A surface crowded with glutamates is awkward to bind, because each carboxylate that gets covered gives up water and needs a hydrogen bond or a counter-charge in return. This site on a thioesterase domain-containing protein poses that problem across helix, strand and loop, with nonpolar side chains scattered among the acids.

The target sequence is: MTEEIFEAIRRRVAEEPYAEKMGLKLVEVAEGYALVEMRFTEEMENIFGMAHGGAIFSLIDEAFEVASNSHGTVSVALSMSVTYVSSPKKGETLQAEAEEVSRSNRVATYDIRVKTAGGDLIAICQALVYRKRDPLPFI

The starting antibody Fv is: VH: QVQLVQSGAEVKKPGASVKVSCKASGYTFTYYLMHWVRQAPGQGLEWMGRIAIEGGSTKYAPRLQDRVTMTRDTSTSTVYMELSSLRSEDTAVYYCARGGNGYIDYWGQGTTVTVSS VL: DVVMTQSPLSLPVTLGQPASISCKSSQSLLYNNVNKYLNWFQQRPGQSPRRLIYEISNRASGVPDRFSGSGSGTDFTLKISRVEAEDVGVYYCMQSFGLTFTFGQGTRLEIK

The predicted pose of the binder on its target:
Amino acid sequence: MTEEIFEAIRRRVAEEPYAEKMGLKLVEVAEGYALVEMRFTEEMENIFGMAHGGAIFSLIDEAFEVASNSHGTVSVALSMSVTYVSSPKKGETLQAEAEEVSRSNRVATYDIRVKTAGGDLIAICQALVYRKRDPLPFI
Amino acid sequence: QVQLVQSGAEVKKPGASVKVSCKASGYTFTYYLMHWVRQAPGQGLEWMGRIAIEGGSTKYAPRLQDRVTMTRDTSTSTVYMELSSLRSEDTAVYYCARGGNGYIDYWGQGTTVTVSS
Amino acid sequence: DVVMTQSPLSLPVTLGQPASISCKSSQSLLYNNVNKYLNWFQQRPGQSPRRLIYEISNRASGVPDRFSGSGSGTDFTLKISRVEAEDVGVYYCMQSFGLTFTFGQGTRLEIK
Repeated sequence: MTEEIFEAIRRRVAEEPYAEKMGLKLVEVAEGYALVEMRFTEEMENIFGMAHGGAIFSLIDEAFEVASNSHGTVSVALSMSVTYVSSPKKGETLQAEAEEVSRSNRVATYDIRVKTAGGDLIAICQALVYRKRDPLPFI
Repeated sequence: QVQLVQSGAEVKKPGASVKVSCKASGYTFTYYLMHWVRQAPGQGLEWMGRIAIEGGSTKYAPRLQDRVTMTRDTSTSTVYMELSSLRSEDTAVYYCARGGNGYIDYWGQGTTVTVSS
Repeated sequence: DVVMTQSPLSLPVTLGQPASISCKSSQSLLYNNVNKYLNWFQQRPGQSPRRLIYEISNRASGVPDRFSGSGSGTDFTLKISRVEAEDVGVYYCMQSFGLTFTFGQGTRLEIK
């Protein structure tokens, strides 16, 4: 049951074309928790040669998506508020750690933090989902 | 069946360190977080922290964060809790407890650590 | 830190009679009437704790229906409708809001 949910999520992330395109790797899923990593590459640079906010957001969103659906029911994003703190260096591996702060029948909130392997804070995000009762369709 | 089997009792002197092990079986080790909780003699339960198994990320109770270190070995399905600079008030039963973000569902048998001069 | 305060700390009860344990948090565990991060654990004499109630009112697997949990905000209650001999032990509430856990002091239930 619970482990079947995590197995299914890992399989679906491994098959996700966007995750493959961005190099998003699911490192860990547990109930209300996710860790996703992504290497910052030249193809992710913005007009200033720094990490594109959209690339950082993609990493955040993947961790948030996994954590919010880790209970086995469908969750839909309502809002995400990202604060970018610093830019990583090219070639660094970034990790987004998503943690559920609160959960009700209909709404859940998440804290997502992006750090380098050395522990430097890159971004923080607060995010909100609407929780449906429907089971995940890929279980 | 979920089992958490902890290392045996320890007697330590003030200023020493102790490292307690917790071997997990009966479930997929990397799919859960591991919490540590201690109980001083005749007292209640105190949460010490947790470790996320695959990535190794830790979060510690603020009161203990300068002295506690949690690690894991995924090849042996074992979690470790090390408490340094021991004091007499660290005398307690130490429990590992499986759970997730926001819950604990299974507990180990406990490891008695006695700190005396 | 969220402080969890239990009362009573000692609860002598006659077999077959109801028991009620209060747990109060120093901060609301509900935001917009919907946060359910309050748990109850039972520790029988000589044993490690076991999960009794999660998310305020849900019984864990194998927990008899004479146990019930209720409450909201800062005030929570564990009830035992008819105390049996195997219910002797210490009961702890625990909050899991804010990504850290804190426990109440415990309530020792004894048969008089």

All structures and binding effects here are computed, not measured. Numbering is sequential along each chain, with no antibody scheme applied. Binder residues are marked VH or VL, and "the parent" is the best design so far.

The first mutant combines VH p.Thr28Asp and VH p.Ile53Leu. VH Thr28, in CDR-H1, hydrogen-bonds to target Glu3 through both backbone and side chain, while the backbone of VH Ile53, in CDR-H2, bonds to target Glu28. Following these mutations, the target is predicted to be bound far worse than by the parent. No reliable pose emerges. Aspartate beside a glutamate suggests repulsion, though the leucine may contribute.

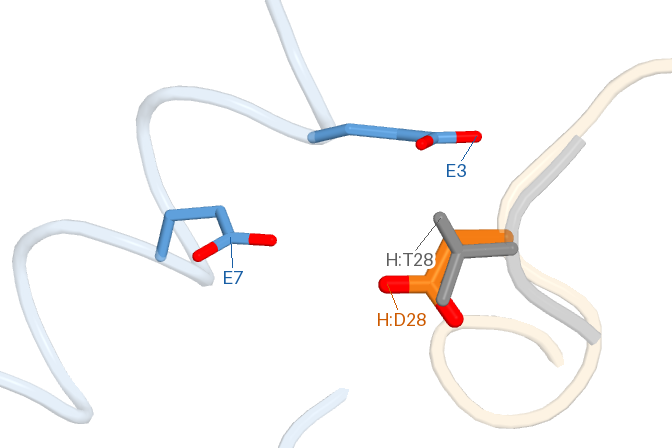
VH p.Thr28Asp is laid onto the parent's pose near target Glu3 and Glu7, with the old side chain gray, the new one orange and target residues blue. Each close-up shows one of several predicted models, with close polar atoms joined by dashes; the text counts only contacts that most of the models share.

VH p.Tyr32Gln replaces a CDR-H1 ring that rests against target Glu3. With this mutation, predicted binding weakens sharply. The complex cannot be placed with confidence, but flexible glutamine is plausibly a poor substitute for a broad, rigid packing surface.

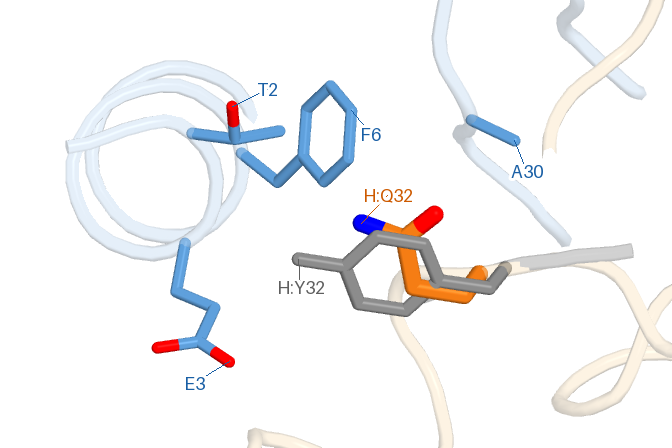
VH p.Tyr32Gln is shown with target Thr2, Glu3, Phe6 and Ala30.

VH p.Arg50Tyr changes the CDR-H2 arginine that forms a salt bridge with target Glu99. In the prediction, this seems to hurt binding badly. There is no trustworthy geometry to inspect, and the likely cost is the missing positive charge against an acidic strand.

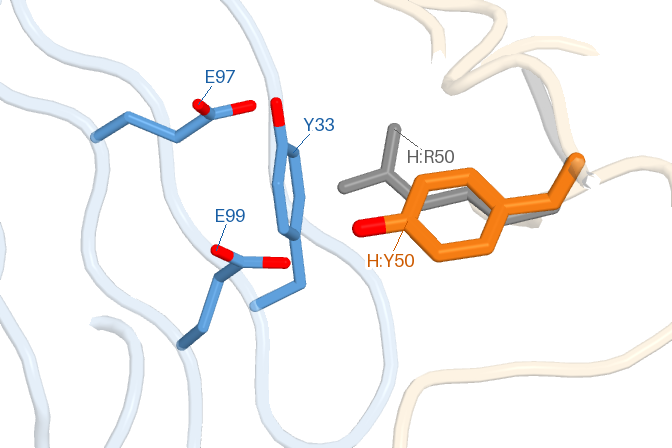
VH p.Arg50Tyr is overlaid on the parent's pose beside target Tyr33, Glu97 and Glu99.

VL p.Tyr37Phe removes a hydroxyl from CDR-L1. The tyrosine hydrogen-bonds to target Glu100 and the backbone of target Arg103, and lies against target Val101 and Ser102. Computed binding by this mutant trails the parent's by a wide margin, and its pose is uncertain. Since the ring is retained, the lost hydrogen bonds are the natural suspect.

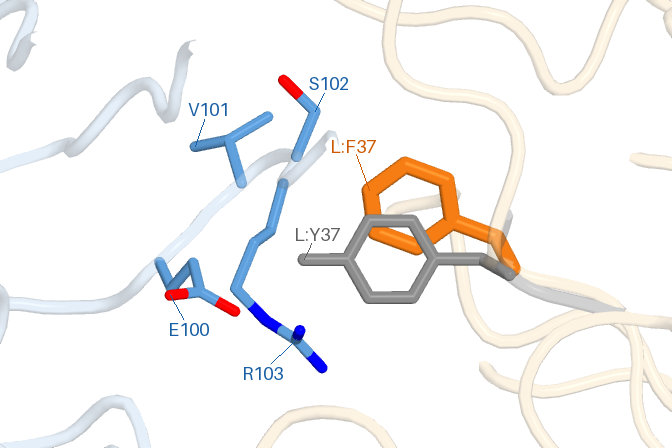
VL p.Tyr37Phe is placed on the parent's pose with target Glu100 through Arg103.

VH p.Ala52Leu enlarges a CDR-H2 side chain that touches target Tyr33. Following the swap, the target is expected to be bound much more weakly than by the parent. No dependable complex results. Alanine probably fills the available room, so leucine would push the surfaces apart.

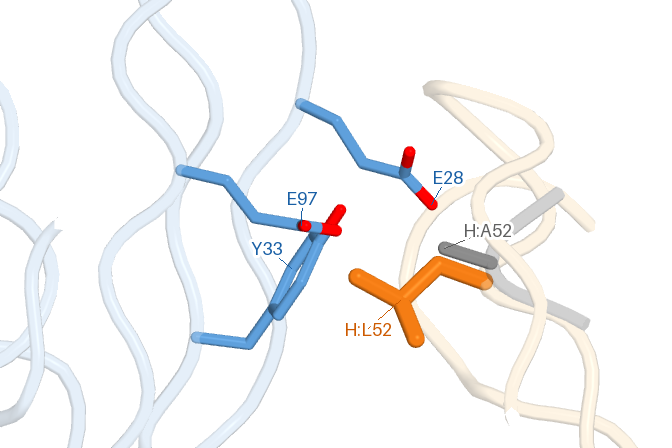
VH p.Ala52Leu is overlaid on the parent's pose near target Glu28, Tyr33 and Glu97.

The next mutant pairs VH p.Gly55Arg with VL p.Tyr37His. The CDR-H2 glycine bonds through its backbone to target Glu28, and the tyrosine engages target Glu100 through Arg103. With both mutations, modelled binding drops steeply and the pose is unresolved. Arginine may crowd the loop despite its suitable charge, or histidine may hold its polar atoms at an unhelpful angle. This mutant cannot separate the two.

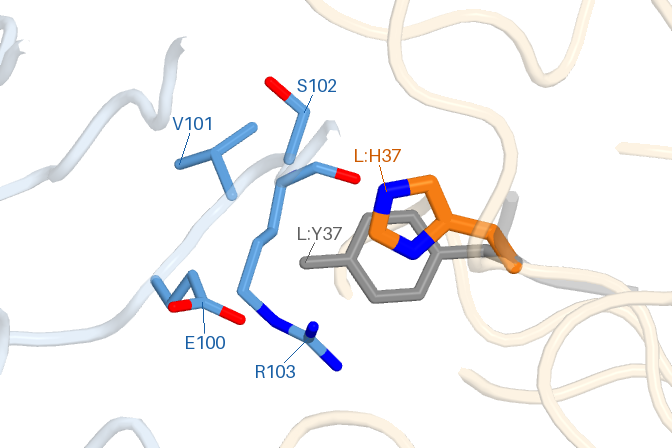
VL p.Tyr37His is laid onto the parent's pose beside target Glu100 through Arg103.

VH p.Leu33Ile comes together with VH p.Gly55Tyr. The CDR-H1 leucine sits against target Ala30 and Tyr33, and the glycine has its backbone bond to target Glu28. As computed, the pair seems very damaging to binding, leaving no convincing pose. Branching nearer the backbone could spoil the fit at VH 33, and a ring could be too large at VH 55.

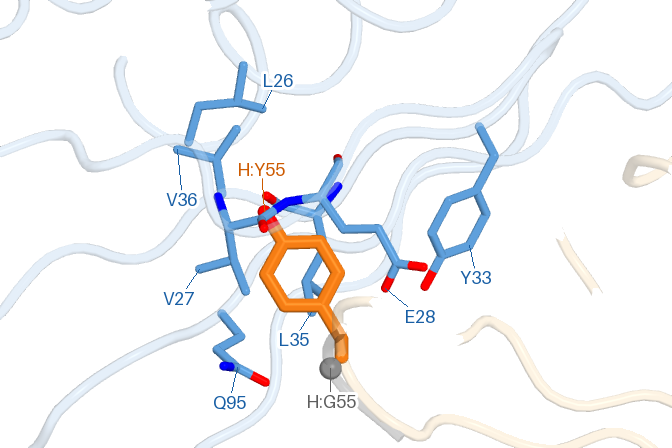
VH p.Gly55Tyr is set on the parent's pose among target residues including Val27, Glu28, Leu35 and Gln95.

VH p.Thr28Ala takes away the hydroxyl that bonds to target Glu3. Predicted binding by this mutant falls far short of the parent's. Its contacts cannot be assigned reliably, but alanine adds no charge, which suggests that losing threonine's own interaction is costly even without the repulsion aspartate might bring.

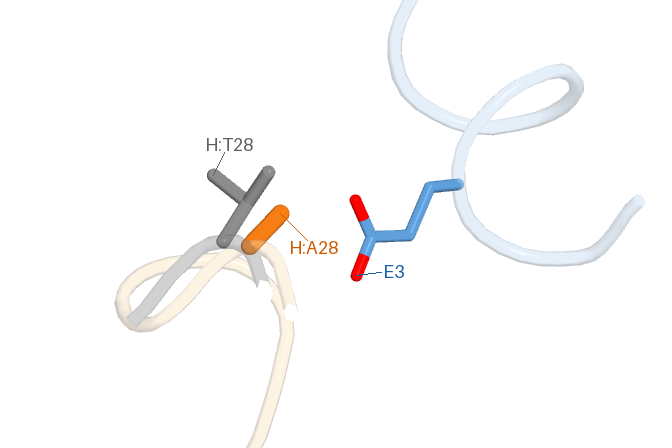
VH p.Thr28Ala is overlaid on the parent's pose next to target Glu3.

VH p.Gly55Ser and VH p.Ser57Ile both alter CDR-H2, where the glycine backbone bonds to target Glu28 and the serine bonds to target Glu97. Following these mutations, the target is predicted to be bound better than by the parent, and both are carried forward.

VH Ser55 keeps the backbone bond and adds a side-chain bond to target Glu28. VH Ile57 trades a hydrogen bond for packing against target Leu35 and Glu97, and VL Tyr37 gains contact with target Glu100. A small donor suits a carboxylate and isoleucine suits a neighbouring leucine, so either mutation or both could be responsible.

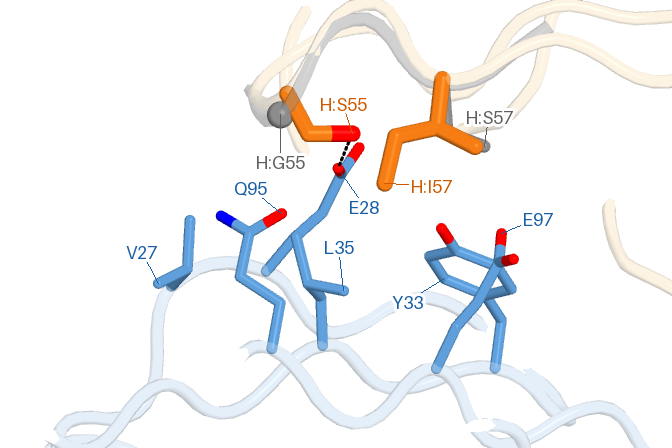
VH p.Gly55Ser and VH p.Ser57Ile are shown with target residues including Glu28, Leu35 and Glu97.

On this parent, VH p.Tyr31Pro is combined with VL p.Tyr37Phe. VH Tyr31, in CDR-H1, covers target Glu3, Phe6 and Glu7 and hydrogen-bonds to the last of these. VL Tyr37 bonds to target Glu100 and Arg103 and also touches target Ser102. With this pair, expected binding weakens greatly, and no clear pose is found. The phenylalanine was already harmful alone, so proline's share is unknown, although it removes a ring and constrains the backbone.

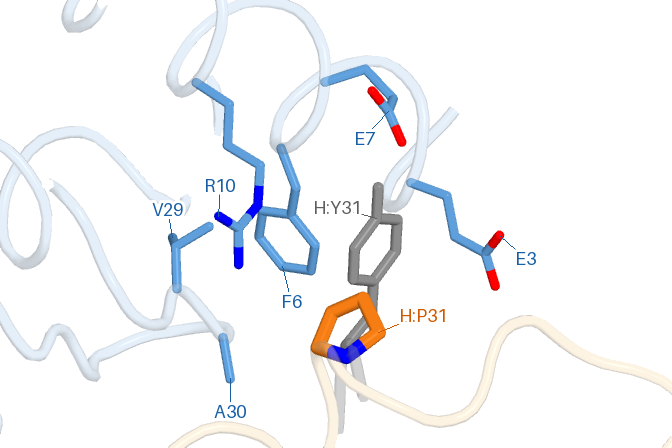
VH p.Tyr31Pro is laid onto the parent's pose near target Glu3, Phe6, Glu7 and Arg10.

VH p.Tyr31Phe keeps that ring on the target helix but removes the hydroxyl that reaches target Glu7. The modelled verdict is that it seems to hurt binding. Phenylalanine still covers target Glu3, Phe6 and Glu7, but the hydrogen bond is gone, as is a distant backbone bond between VL Lys36 and target Arg103. Either loss could account for the decline.

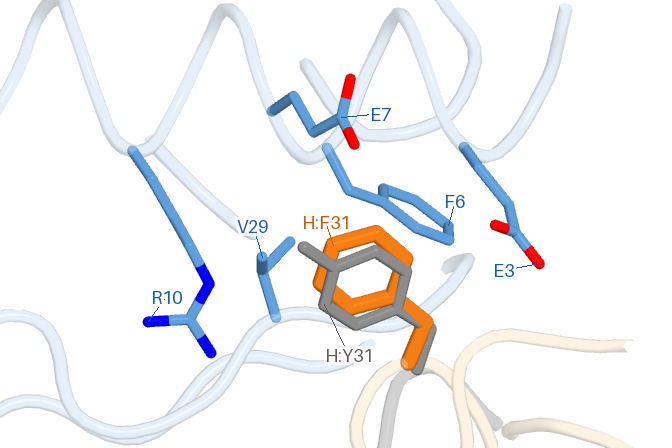
VH p.Tyr31Phe is shown with target Glu3, Phe6, Glu7, Arg10 and Val29.

VH p.Gly102Asn adds a side chain at a CDR-H3 position with no persistent target contact. Predicted binding by this mutant surpasses the parent's, so the asparagine stays. It hydrogen-bonds to the backbone of target Glu100, while VH Tyr103 gains a bond to target Glu31. The amide probably helps by reaching an available backbone partner. VH Tyr31 meanwhile loses its bond to target Glu7, so that bond does not look indispensable.

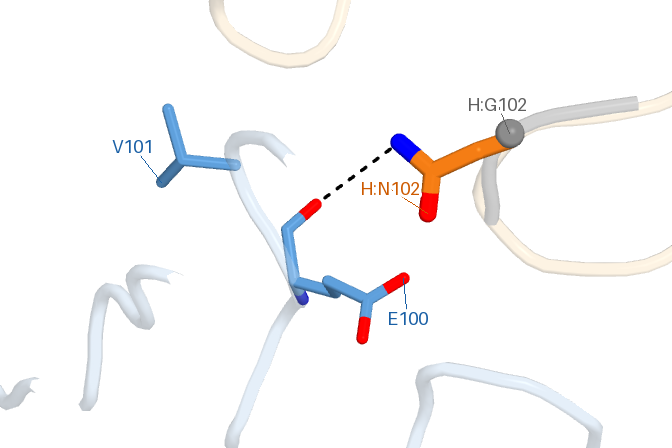
VH p.Gly102Asn is shown beside target Glu100 and Val101.

VH p.Arg50His is paired with VL p.Leu99Ile. The arginine now forms salt bridges with target Glu97 and Glu99, and the CDR-L3 leucine leans on target Glu99 and Val101. Following these changes, the target is expected to be bound far less well than by the parent. The pose is too uncertain to read. Short, mostly neutral histidine is unlikely to replace the salt bridges, which agrees with the tyrosine result at VH 50, but isoleucine may add its own penalty.

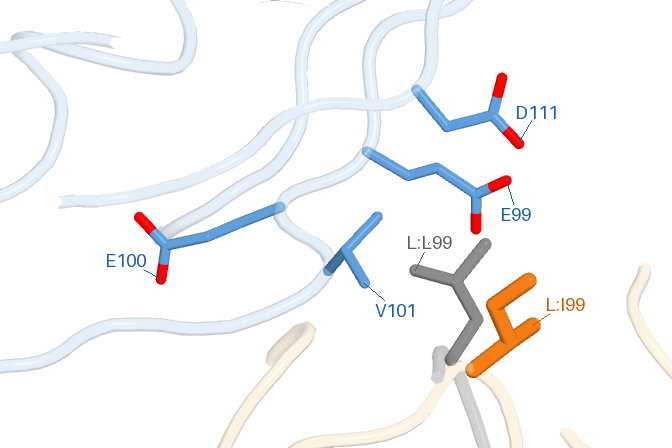
VL p.Leu99Ile is placed on the parent's pose with target Glu99, Glu100, Val101 and Asp111.

VL p.Tyr37Asn puts a small amide in place of the tyrosine that both bonds to and presses against target Glu100 and Arg103. With it, predicted binding improves, and this mutant becomes the parent. Asparagine gives up the packing but still hydrogen-bonds to both residues. Elsewhere, VH Tyr32 gains a bond to target Glu3 and VH Tyr103 loses its bond to target Glu31.

Set beside phenylalanine, this suggests that well-placed polar groups matter more here than a ring. Histidine is polar too, but it has a different shape and appears only alongside another mutation.

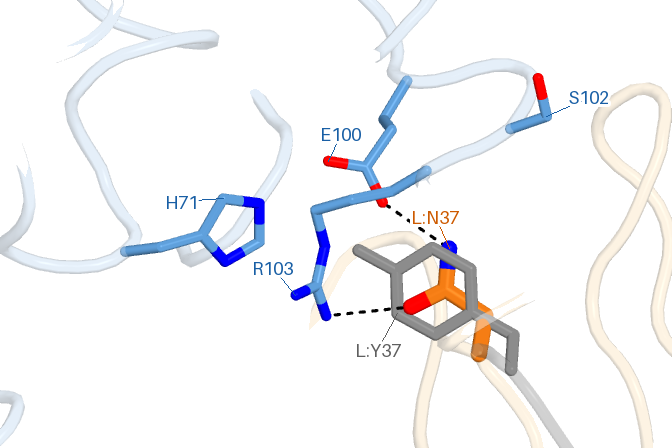
VL p.Tyr37Asn is shown with target His71, Glu100, Ser102 and Arg103.

VH p.Ser55Leu is combined with VL p.Gly98Ile. The serine bonds to target Glu28 through backbone and side chain, and the CDR-L3 glycine pairs backbone to backbone with target Val101. In the prediction, the combination seems to hurt binding severely, and no credible pose remains. Leucine removes a donor, and added bulk at either position could prevent the close approach that backbone bonds require.

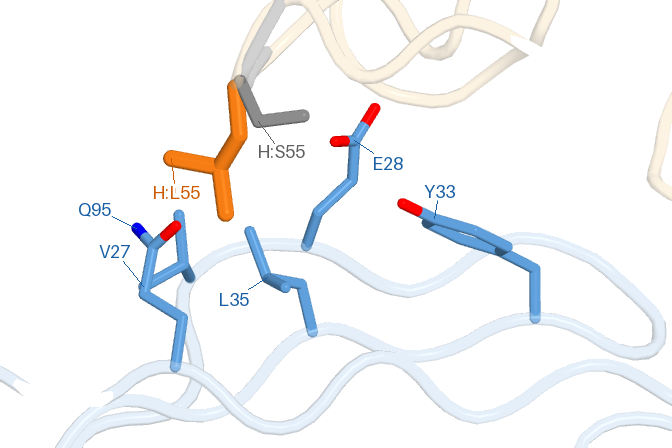
VH p.Ser55Leu is overlaid on the parent's pose near target Val27, Glu28, Tyr33, Leu35 and Gln95.

The best design in the series carries VH p.Gly55Ser, VH p.Ser57Ile, VH p.Gly102Asn and VL p.Tyr37Asn. It is predicted to bind far better than the starting Fv, with a confidently modelled interface.

Its sequence is: VH: QVQLVQSGAEVKKPGASVKVSCKASGYTFTYYLMHWVRQAPGQGLEWMGRIAIESGITKYAPRLQDRVTMTRDTSTSTVYMELSSLRSEDTAVYYCARGGNNYIDYWGQGTTVTVSS VL: DVVMTQSPLSLPVTLGQPASISCKSSQSLLYNNVNKNLNWFQQRPGQSPRRLIYEISNRASGVPDRFSGSGSGTDFTLKISRVEAEDVGVYYCMQSFGLTFTFGQGTRLEIK

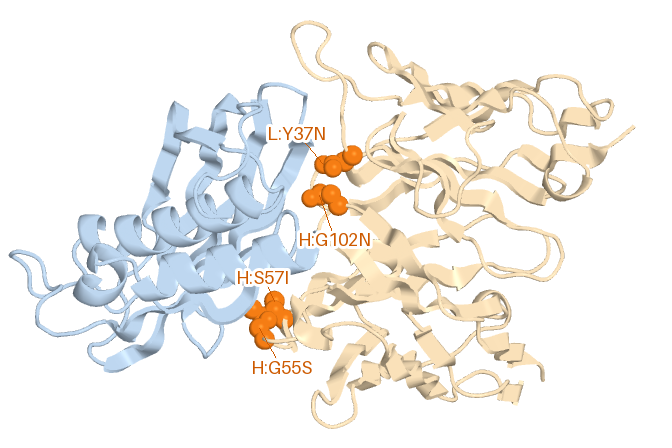
The whole final complex is shown with the target pale blue, the binder pale orange and the side chains that differ from the start as orange spheres.

For this target, the predictions favor a binder that supplies partners for the glutamates while fitting closely against the backbone. At the target helix, that means a hydroxyl at VH 28 and tyrosines at VH 31 and VH 32. Along the acidic strands, they favor arginine at VH 50, with VH Lys59 also pairing with target Glu99, and a small side chain at VH 52. Serine at VH 55 and nonpolar isoleucine at VH 57 are favored as a pair. Around target Glu100 and Arg103, compact amides at VH 102 and VL 37 do best among the residues tried.

The predictions argue against removing the charge at VH 50, enlarging VH 52, dropping the ring at VH 32, or stripping the polar group from VH 28, VH 31 or VL 37. Bulky residues at VH 55 and VL 98 also look risky, although that evidence comes only from double mutants.